# Editing an antibody Fv against DsrB

The starting design was a 229-residue antibody Fv directed at protein DsrB from Rouxiella badensis.

Target sequence: MGQIMKVNDLVTVKTDGGVRREGTVLEVETFYEGVMYLVALEDYPAGIWFFNESQSKDGTFVEPRDA

Starting design: VH: EVQLQQSGAELVKPGASVKLSCKASGYTNKNYAFYWVKQRPGQGPEWIGEIVPIVGKTKFNEKFKSKATLTVDKSSSTAYIQLSSLTSEDSAVYYCSSGDINGPLAGILIYWGQGTTLTVSS VL: DVVMTQTPKFLLVSAGDRVTITCKASQSINNYLAWYQQKPGQSPKLLIYYASTRHTGVPDRFTGSGYGTDFTFTISAVQAEDLAVYFCQQDYTLPLTFGGGTKLEIK

Folding the sequences together gives this model.
Amino acid sequence: MGQIMKVNDLVTVKTDGGVRREGTVLEVETFYEGVMYLVALEDYPAGIWFFNESQSKDGTFVEPRDA
Amino acid sequence: EVQLQQSGAELVKPGASVKLSCKASGYTNKNYAFYWVKQRPGQGPEWIGEIVPIVGKTKFNEKFKSKATLTVDKSSSTAYIQLSSLTSEDSAVYYCSSGDINGPLAGILIYWGQGTTLTVSS
Amino acid sequence: DVVMTQTPKFLLVSAGDRVTITCKASQSINNYLAWYQQKPGQSPKLLIYYASTRHTGVPDRFTGSGYGTDFTFTISAVQAEDLAVYFCQQDYTLPLTFGGGTKLEIK
Repeated sequence: MGQIMKVNDLVTVKTDGGVRREGTVLEVETFYEGVMYLVALEDYPAGIWFFNESQSKDGTFVEPRDA
Repeated sequence: EVQLQQSGAELVKPGASVKLSCKASGYTNKNYAFYWVKQRPGQGPEWIGEIVPIVGKTKFNEKFKSKATLTVDKSSSTAYIQLSSLTSEDSAVYYCSSGDINGPLAGILIYWGQGTTLTVSS
Repeated sequence: DVVMTQTPKFLLVSAGDRVTITCKASQSINNYLAWYQQKPGQSPKLLIYYASTRHTGVPDRFTGSGYGTDFTFTISAVQAEDLAVYFCQQDYTLPLTFGGGTKLEIK
């Protein structure tokens, strides 16, 4: 069951090169096609947008992190 | 090639409102933001805020939150800034800028419009 | 807000001179710093991002360095067409903030 993460959730994000980085959700926007997240990274608090597409076969960009 | 075209110069009276536009062309995807920047002679530029068309979300410099309203027309890739209750302190060149919202260049103001001169004069 | 303190405010130099401009941030911004050139009557042009990465098409004589709070921008051999105002800008955190600018004039 894929959950929609919410503001202030701790997550990991899929970056280029395959290594997932830790972050915090700043904003959530839900579309028909999926969910976009603005995620603050430790070294970049302004945040970067990531898109979890509903129909993606490549896995999800934003996933929950164990607290 | 991405280009930003801004609306023409404005001469307005104190207390009025004005709406300036910025049209983007050349983007091949929807993953970009518009930024607005105020520049007065002899002063450093000031970031007013941003709008991300695909998500419809805005962020503001607190200094401008009551002065400026940012909107976008996604179908025409045109961003707007409305400035209200104008005073002489609002006389400036207003630039739009644009860049990516994702990937390694996220947050960088890459493309700039030509600027719109606003003169508030009694 | 992160305050960007840019020095000097004005430079008058000869062609071929080396120019150095500094920006100091009021808190660490890591390497999230850009440098812009604004020629008279024109809009800003991005020269450098991530403190030291030249944007496409920017000549080698323009360089940047720094990390944390102290940043430098250098023109190794100034040319007549480099007459402009130069300013830094951080995008580490909101609001985005700019330096006050350095006006460069060439004799």

All structures and binding outcomes here were computed, not measured. Numbering is sequential along each chain.

In CDR-H2, heavy-chain Ile54 and Val55 lay against a target patch comprising Glu29, Phe31, Met36 and Trp49, while heavy-chain Lys57 and Lys59 formed salt bridges at target Glu27 and Glu29. CDR-H3 met target Ile48 and Trp49, and the light chain covered the target loop from Asp43 to Ala46.

## Round 1: heavy-chain asparagine 29 to phenylalanine, valine 55 to isoleucine, proline 104 to aspartate and alanine 106 to glycine

Heavy-chain Val55 sat on the target patch and Ala106 on target Ile48; the other two lacked stable contacts. With these edits, the predicted hold on the target loosened. No reliable pose emerged, and no single edit could be blamed.

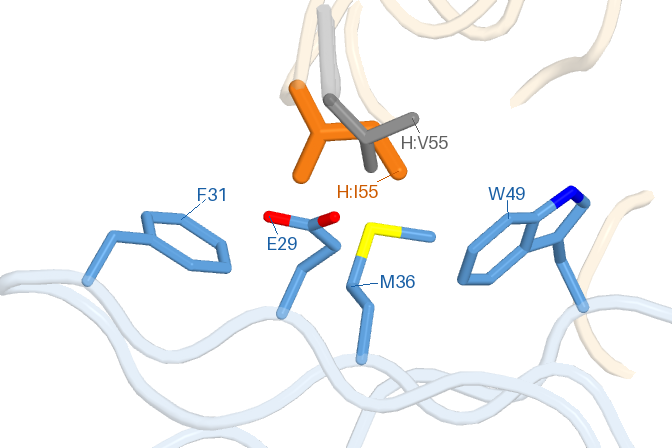
Heavy-chain valine 55 to isoleucine beside target Glu29, Phe31, Met36 and Trp49, with the old side chain gray, the new orange and target residues blue. Here and below, any dashes link polar atoms that lie close in one sampled model; the discussion ignores those that don't recur across predictions.

## Round 2: light-chain aspartate 91 to arginine

This CDR-L3 aspartate hydrogen-bonded to target Tyr44. Introducing arginine decreased predicted affinity and left the pose uncertain. The larger, oppositely charged residue may have fitted poorly in these surroundings.

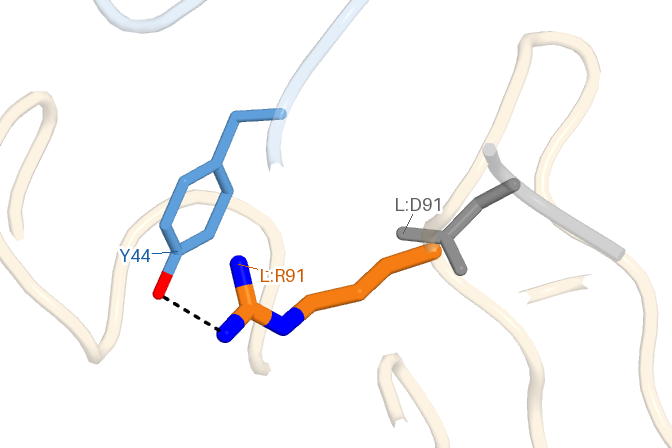
Light-chain aspartate 91 to arginine beside target Tyr44.

## Round 3: heavy-chain valine 55 to leucine

The valine touched target Glu29, Phe31, Met36 and Trp49. The leucine variant brought no clear predicted gain or loss and was not adopted. It kept the same partners, and heavy-chain Lys57 reached target Trp49. The site apparently tolerated either aliphatic residue.

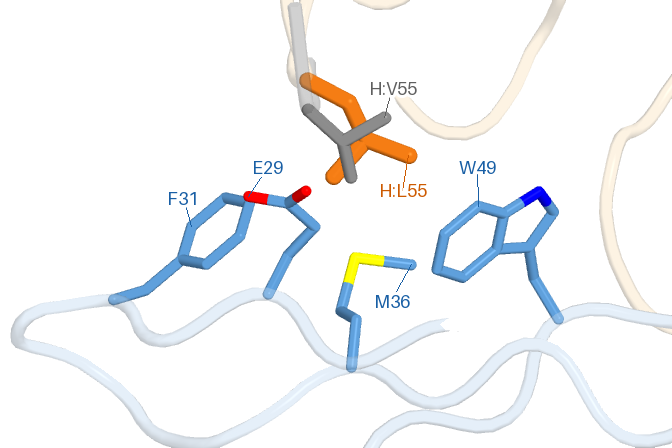
Heavy-chain valine 55 to leucine among target Glu29, Phe31, Met36 and Trp49.

## Round 4: heavy-chain valine 55 to isoleucine, glycine 103 to serine and glycine 107 to arginine; light-chain aspartate 91 to arginine

Heavy-chain Val55 occupied the patch, the glycines grazed target Ile48 and Tyr44 respectively, and light-chain Asp91 bonded to Tyr44. With these edits, the modelled hold tightened, giving a new best design so far.

Heavy-chain Arg107 hydrogen-bonded to target Tyr44 and the Gly47 backbone, a plausible but unisolated source of the gain. Heavy-chain Ile55 and Ser103 kept their predecessors' partners. Light-chain Tyr32 gained a bond to target Asp43, while light-chain Tyr92 lost one to target Ala46. Light-chain Arg91, unfavorable alone, here retained a backbone bond to Tyr44.

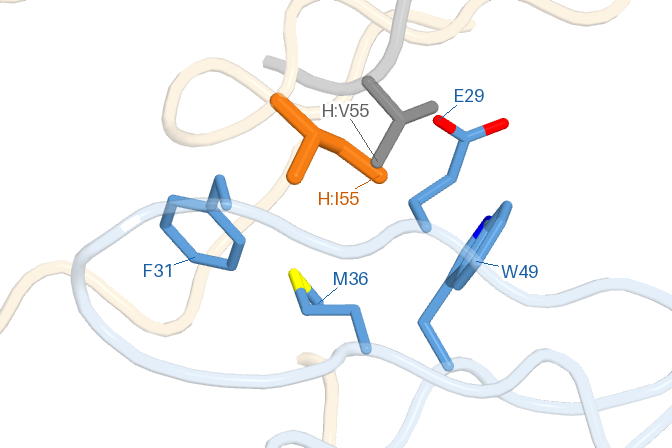
Heavy-chain valine 55 to isoleucine among target Glu29, Phe31, Met36 and Trp49.

## Round 5: heavy-chain asparagine 102 to phenylalanine and serine 103 to lysine

Both CDR-H3 residues skimmed target Ile48, and the asparagine also brushed Trp49. Introducing the pair sharply decreased predicted affinity, with no dependable pose. Two bulkier side chains may have crowded the loop.

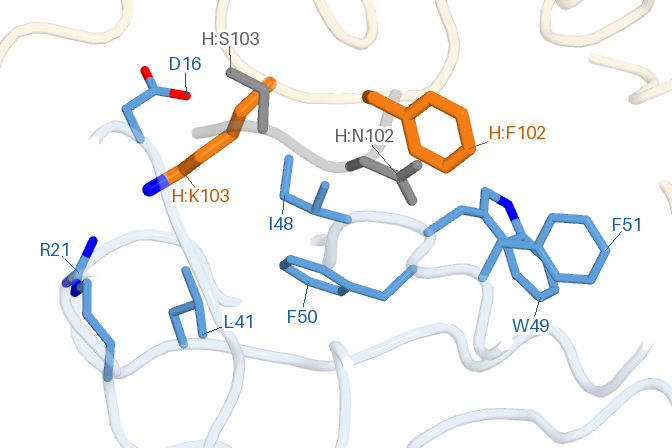
Heavy-chain asparagine 102 to phenylalanine and serine 103 to lysine near target Asp16, Arg21 and Ile48 through Phe51.

## Round 6: heavy-chain leucine 105 to tyrosine; light-chain tyrosine 92 to tryptophan

The leucine had no persistent contact, and the tyrosine rested on target Pro45. The variant was predicted to bind worse and was dropped. Light-chain Trp92 added contact with target Asp43, and heavy-chain Ala106 bonded to target Tyr44, but light-chain Tyr32 lost its Asp43 bond. The larger ring may have disturbed that pairing.

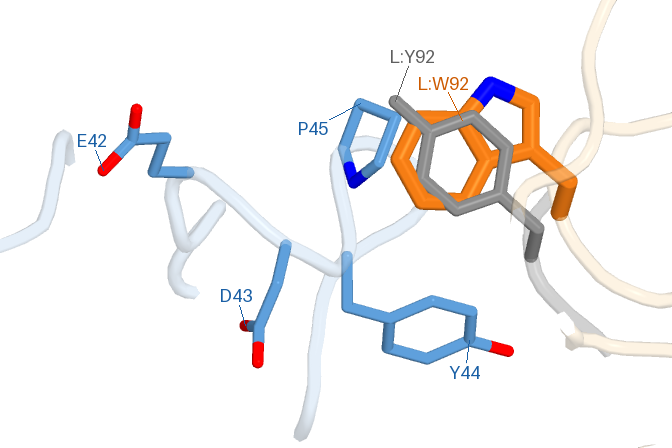
Light-chain tyrosine 92 to tryptophan beside target Glu42 through Pro45.

## Round 7: light-chain asparagine 31 to serine

This CDR-L1 residue made no lasting target contact. With serine, the predicted hold was essentially unchanged, and the edit was not kept. Serine also stayed clear of the target, which probably explained the indifference.

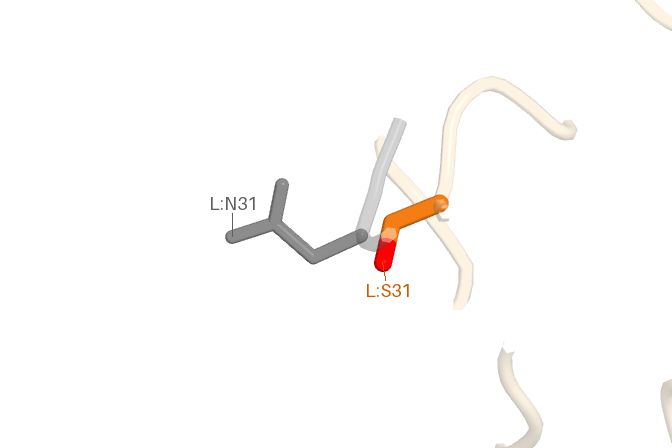
Light-chain asparagine 31 to serine, with no target residue close enough to draw.

## Round 8: heavy-chain isoleucine 54 to leucine

The isoleucine touched only target Met36. Introducing leucine increased predicted affinity, and this became the best design so far. Leucine also reached target Phe31 and Phe51, suggesting that branching farther from the backbone suited these aromatic rings. Elsewhere, heavy-chain Lys74, Asn102 and Ser103 gained a salt bridge with target Glu33, packing against Phe61 and a hydrogen bond to Asp16, respectively.

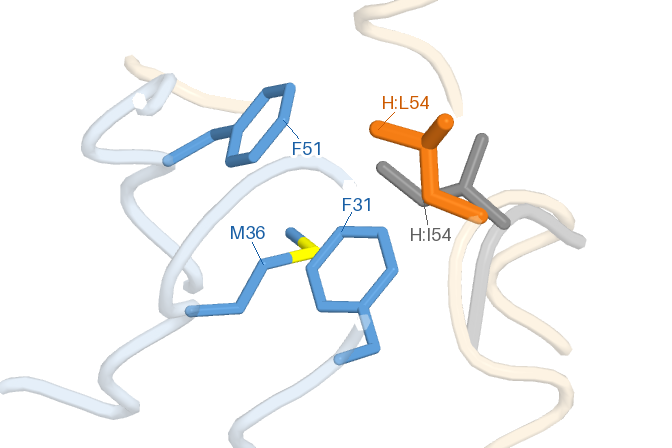
Heavy-chain isoleucine 54 to leucine beside target Phe31, Met36 and Phe51.

## Round 9: heavy-chain proline 53 to leucine and aspartate 100 to serine

Neither residue steadily engaged the target. The variant was predicted to bind better and became the best design so far. Neither replacement engaged it either, so their contacts did not explain the gain. Altered loop shape, or less negative charge near an acidic target, might have contributed.

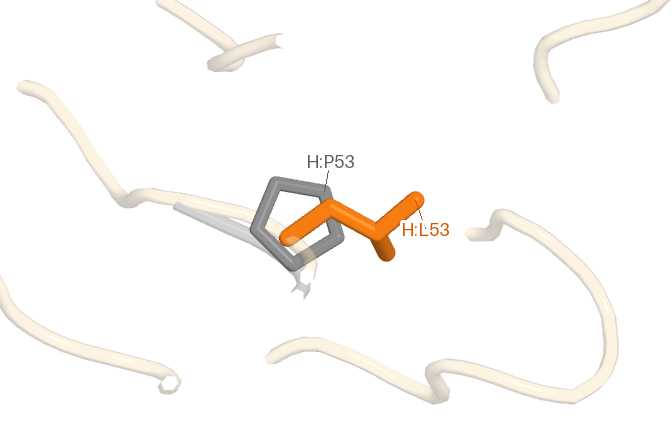
Heavy-chain proline 53 to leucine, with no target residue close enough to draw.

## Round 10: heavy-chain leucine 54 to isoleucine, serine 103 to glycine and proline 104 to glycine; light-chain threonine 93 to serine

Heavy-chain Leu54 now lay on target Phe31 and Phe51, Pro104 met target Thr15, and Ser103 made only glancing contacts. The threonine had no stable partner. With these edits, the predicted hold loosened greatly.

Heavy-chain Ile54 traded target Phe51 for Met36, the Thr15 contact vanished, and heavy-chain Asn102 lost hydrogen bonds to the target backbone at Trp49 and Phe51. Adjacent glycines may have made CDR-H3 too flexible, compounding the reversal of round 8.

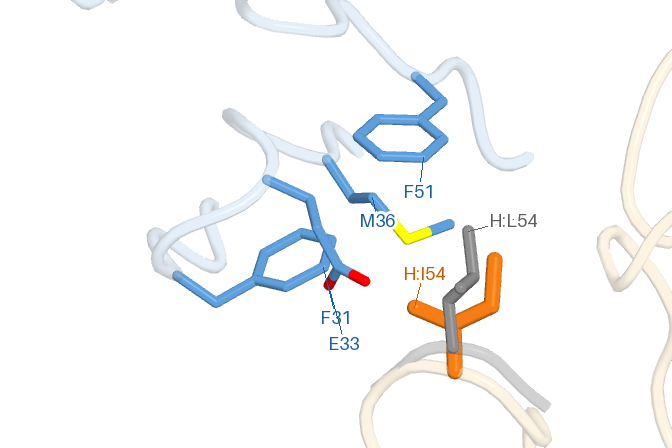
Heavy-chain leucine 54 to isoleucine near target Phe31, Glu33, Met36 and Phe51.

## Round 11: heavy-chain asparagine 31 to methionine, leucine 54 to glycine, serine 103 to glycine and arginine 107 to glycine

The asparagine and serine were peripheral, the leucine contacted target Phe31 and Phe51, and the arginine bonded to target Tyr44 and Gly47. Introducing these edits greatly decreased predicted affinity, and no credible pose remained. Removing two anchoring side chains together was a likely cause.

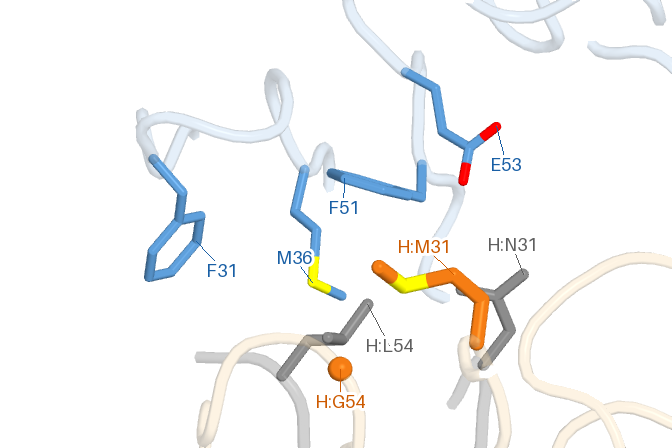
Heavy-chain leucine 54 to glycine and asparagine 31 to methionine near target Phe31, Met36, Phe51 and Glu53.

## Round 12: heavy-chain arginine 107 to leucine

The arginine hydrogen-bonded to target Tyr44 and the Gly47 backbone. The leucine variant was predicted to bind far worse and was discarded. Leucine, whose side chain cannot donate hydrogen bonds, found no stable partner, and light-chain Arg91 and Tyr92 lost contacts with Tyr44. The arginine thus appeared to support its neighbors too.

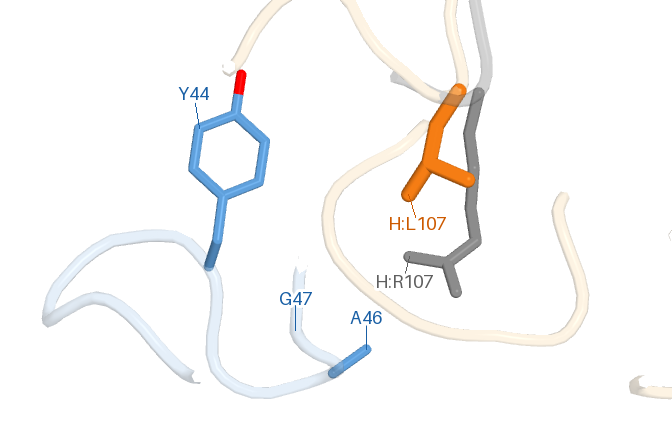
Heavy-chain arginine 107 to leucine beside target Tyr44, Ala46 and Gly47.

## Round 13: heavy-chain isoleucine 101 to leucine and alanine 106 to serine; light-chain tyrosine 32 to serine and arginine 91 to serine

In order, these residues contacted target Met36 and Trp49; Ile48; Asp43 and Tyr44; and Tyr44. With the edits, the computed hold stayed about the same, and they were not carried forward.

All four contacts thinned, although heavy-chain Leu101 kept target Trp49 and light-chain Ser32 bonded to the target Asp43 backbone. Heavy-chain Arg107 exchanged its bond to target Tyr44 for packing but kept Gly47. New packing by heavy-chain Asn31 and Pro104 may have offset the losses.

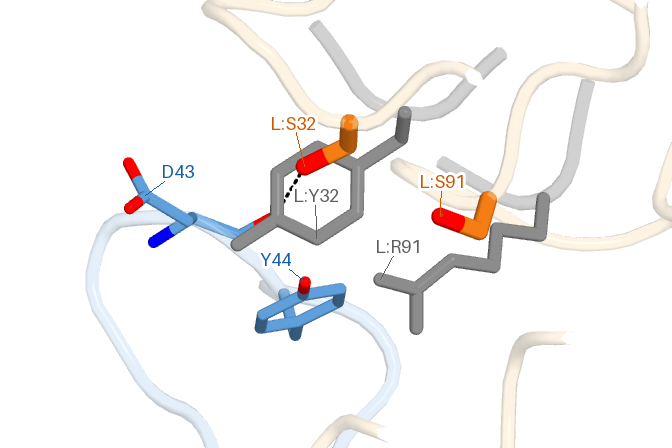
Light-chain tyrosine 32 to serine and arginine 91 to serine beside target Asp43 and Tyr44.

## Round 14: heavy-chain asparagine 102 to phenylalanine and serine 103 to glutamine

The asparagine bonded to the target backbone at Trp49 and Phe51 and nestled against Phe50 and Phe61; the serine grazed target Asp16, Ile48 and Phe50. Introducing the pair markedly decreased predicted affinity.

Heavy-chain Phe102 touched target Trp49 and Phe51 without either hydrogen bond, and heavy-chain Gln103 leaned on target Ile48. Heavy-chain Val52, Pro104 and Ala106 lost contacts. As in round 5, added bulk may have displaced the loop.

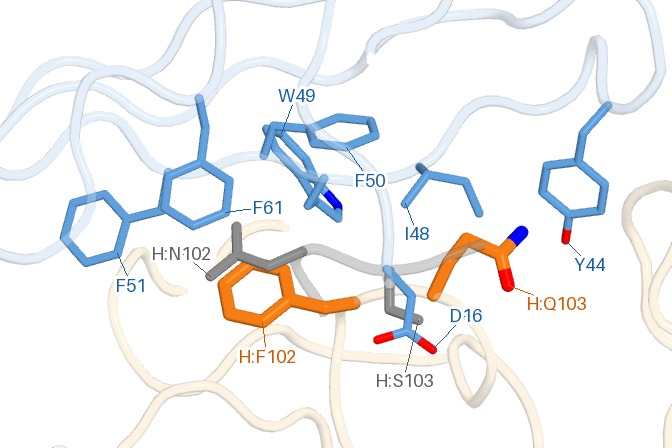
Heavy-chain asparagine 102 to phenylalanine and serine 103 to glutamine near target Asp16, Tyr44, Ile48 through Phe51, and Phe61.

## Round 15: heavy-chain leucine 105 to isoleucine and arginine 107 to isoleucine; light-chain tyrosine 32 to phenylalanine and tyrosine 92 to leucine

Heavy-chain Leu105 brushed target Asp16, and Arg107 bonded to target Tyr44 and Gly47. Light-chain Tyr32 bonded to target Asp43, and Tyr92 covered target Tyr44 and Pro45. The variant was predicted to bind much worse and was dropped.

Heavy-chain Ile107 and light-chain Phe32 offered only packing, while light-chain Leu92 shifted from target Pro45 to Asp43. Losing hydrogen-bond donors probably mattered, consistent with round 12.

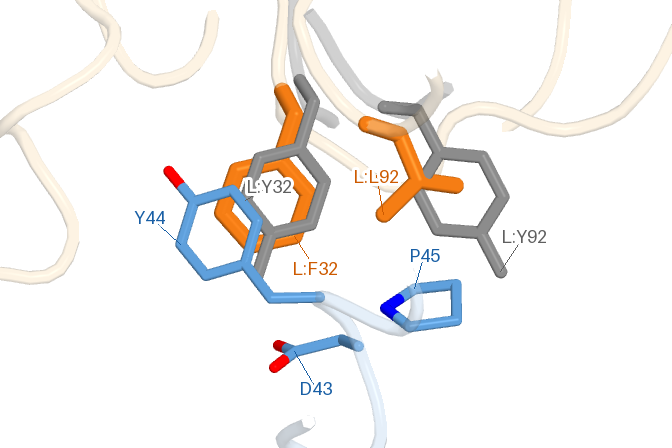
Light-chain tyrosine 92 to leucine and tyrosine 32 to phenylalanine beside target Asp43, Tyr44 and Pro45.

## Round 16: heavy-chain lysine 57 to methionine

The lysine formed a salt bridge with target Glu29 and lay against Trp49. With methionine, the predicted hold loosened substantially. Methionine kept the packing and added target Phe31, but the salt bridge disappeared, and heavy-chain Val52, Leu54 and Ile55 each lost a contact. The charge probably helped position CDR-H2.

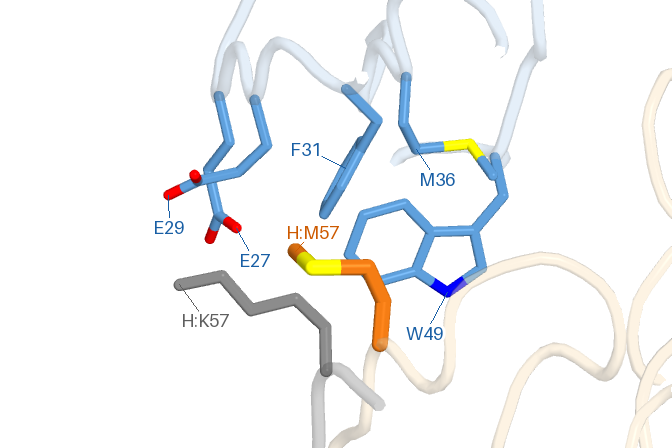
Heavy-chain lysine 57 to methionine near target Glu27, Glu29, Phe31, Met36 and Trp49.

## The final design

The best design overall came from round 9 and carried the edits of rounds 4, 8 and 9. It had a confidently modelled interface and was predicted to bind far better than the start.

Final design: VH: EVQLQQSGAELVKPGASVKLSCKASGYTNKNYAFYWVKQRPGQGPEWIGEIVLLIGKTKFNEKFKSKATLTVDKSSSTAYIQLSSLTSEDSAVYYCSSGSINSPLARILIYWGQGTTLTVSS VL: DVVMTQTPKFLLVSAGDRVTITCKASQSINNYLAWYQQKPGQSPKLLIYYASTRHTGVPDRFTGSGYGTDFTFTISAVQAEDLAVYFCQQRYTLPLTFGGGTKLEIK

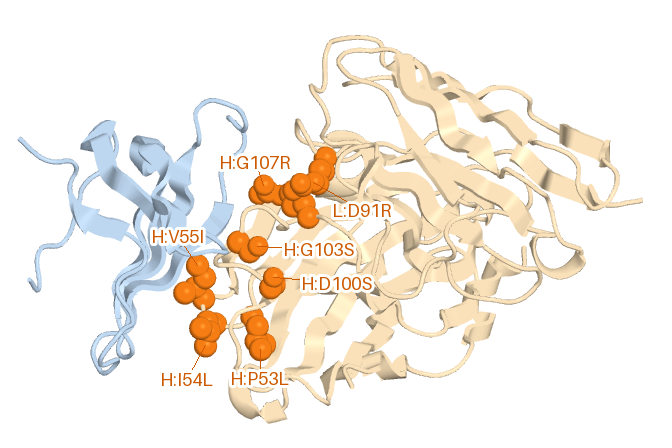
The final complex, with the target pale blue, the binder pale orange and side chains differing from the start as orange spheres.

## What the target wants from a binder

The predictions favored aliphatic side chains over target Phe31, Met36, Trp49 and Phe51, particularly heavy-chain Leu54, with more latitude at heavy-chain position 55. Positive charges bordered this patch: heavy-chain Lys57 at target Glu29, supported by a single edit, and heavy-chain Lys59 and Lys74 at target Glu27 and Glu33, both untested.

They also favored hydrogen bonds to the target backbone, from heavy-chain Arg107 to Gly47 and, on less direct evidence, from heavy-chain Asn102 to Trp49 and Phe51. Light-chain Tyr32, Arg91 and Tyr92 covered target Asp43 through Pro45, although serines at the first two positions were tolerated in one combination.

The predictions argued against nonpolar replacements for heavy-chain Lys57 or Arg107, paired bulky residues at heavy-chain positions 102 and 103, and combinations that added glycines to CDR-H3.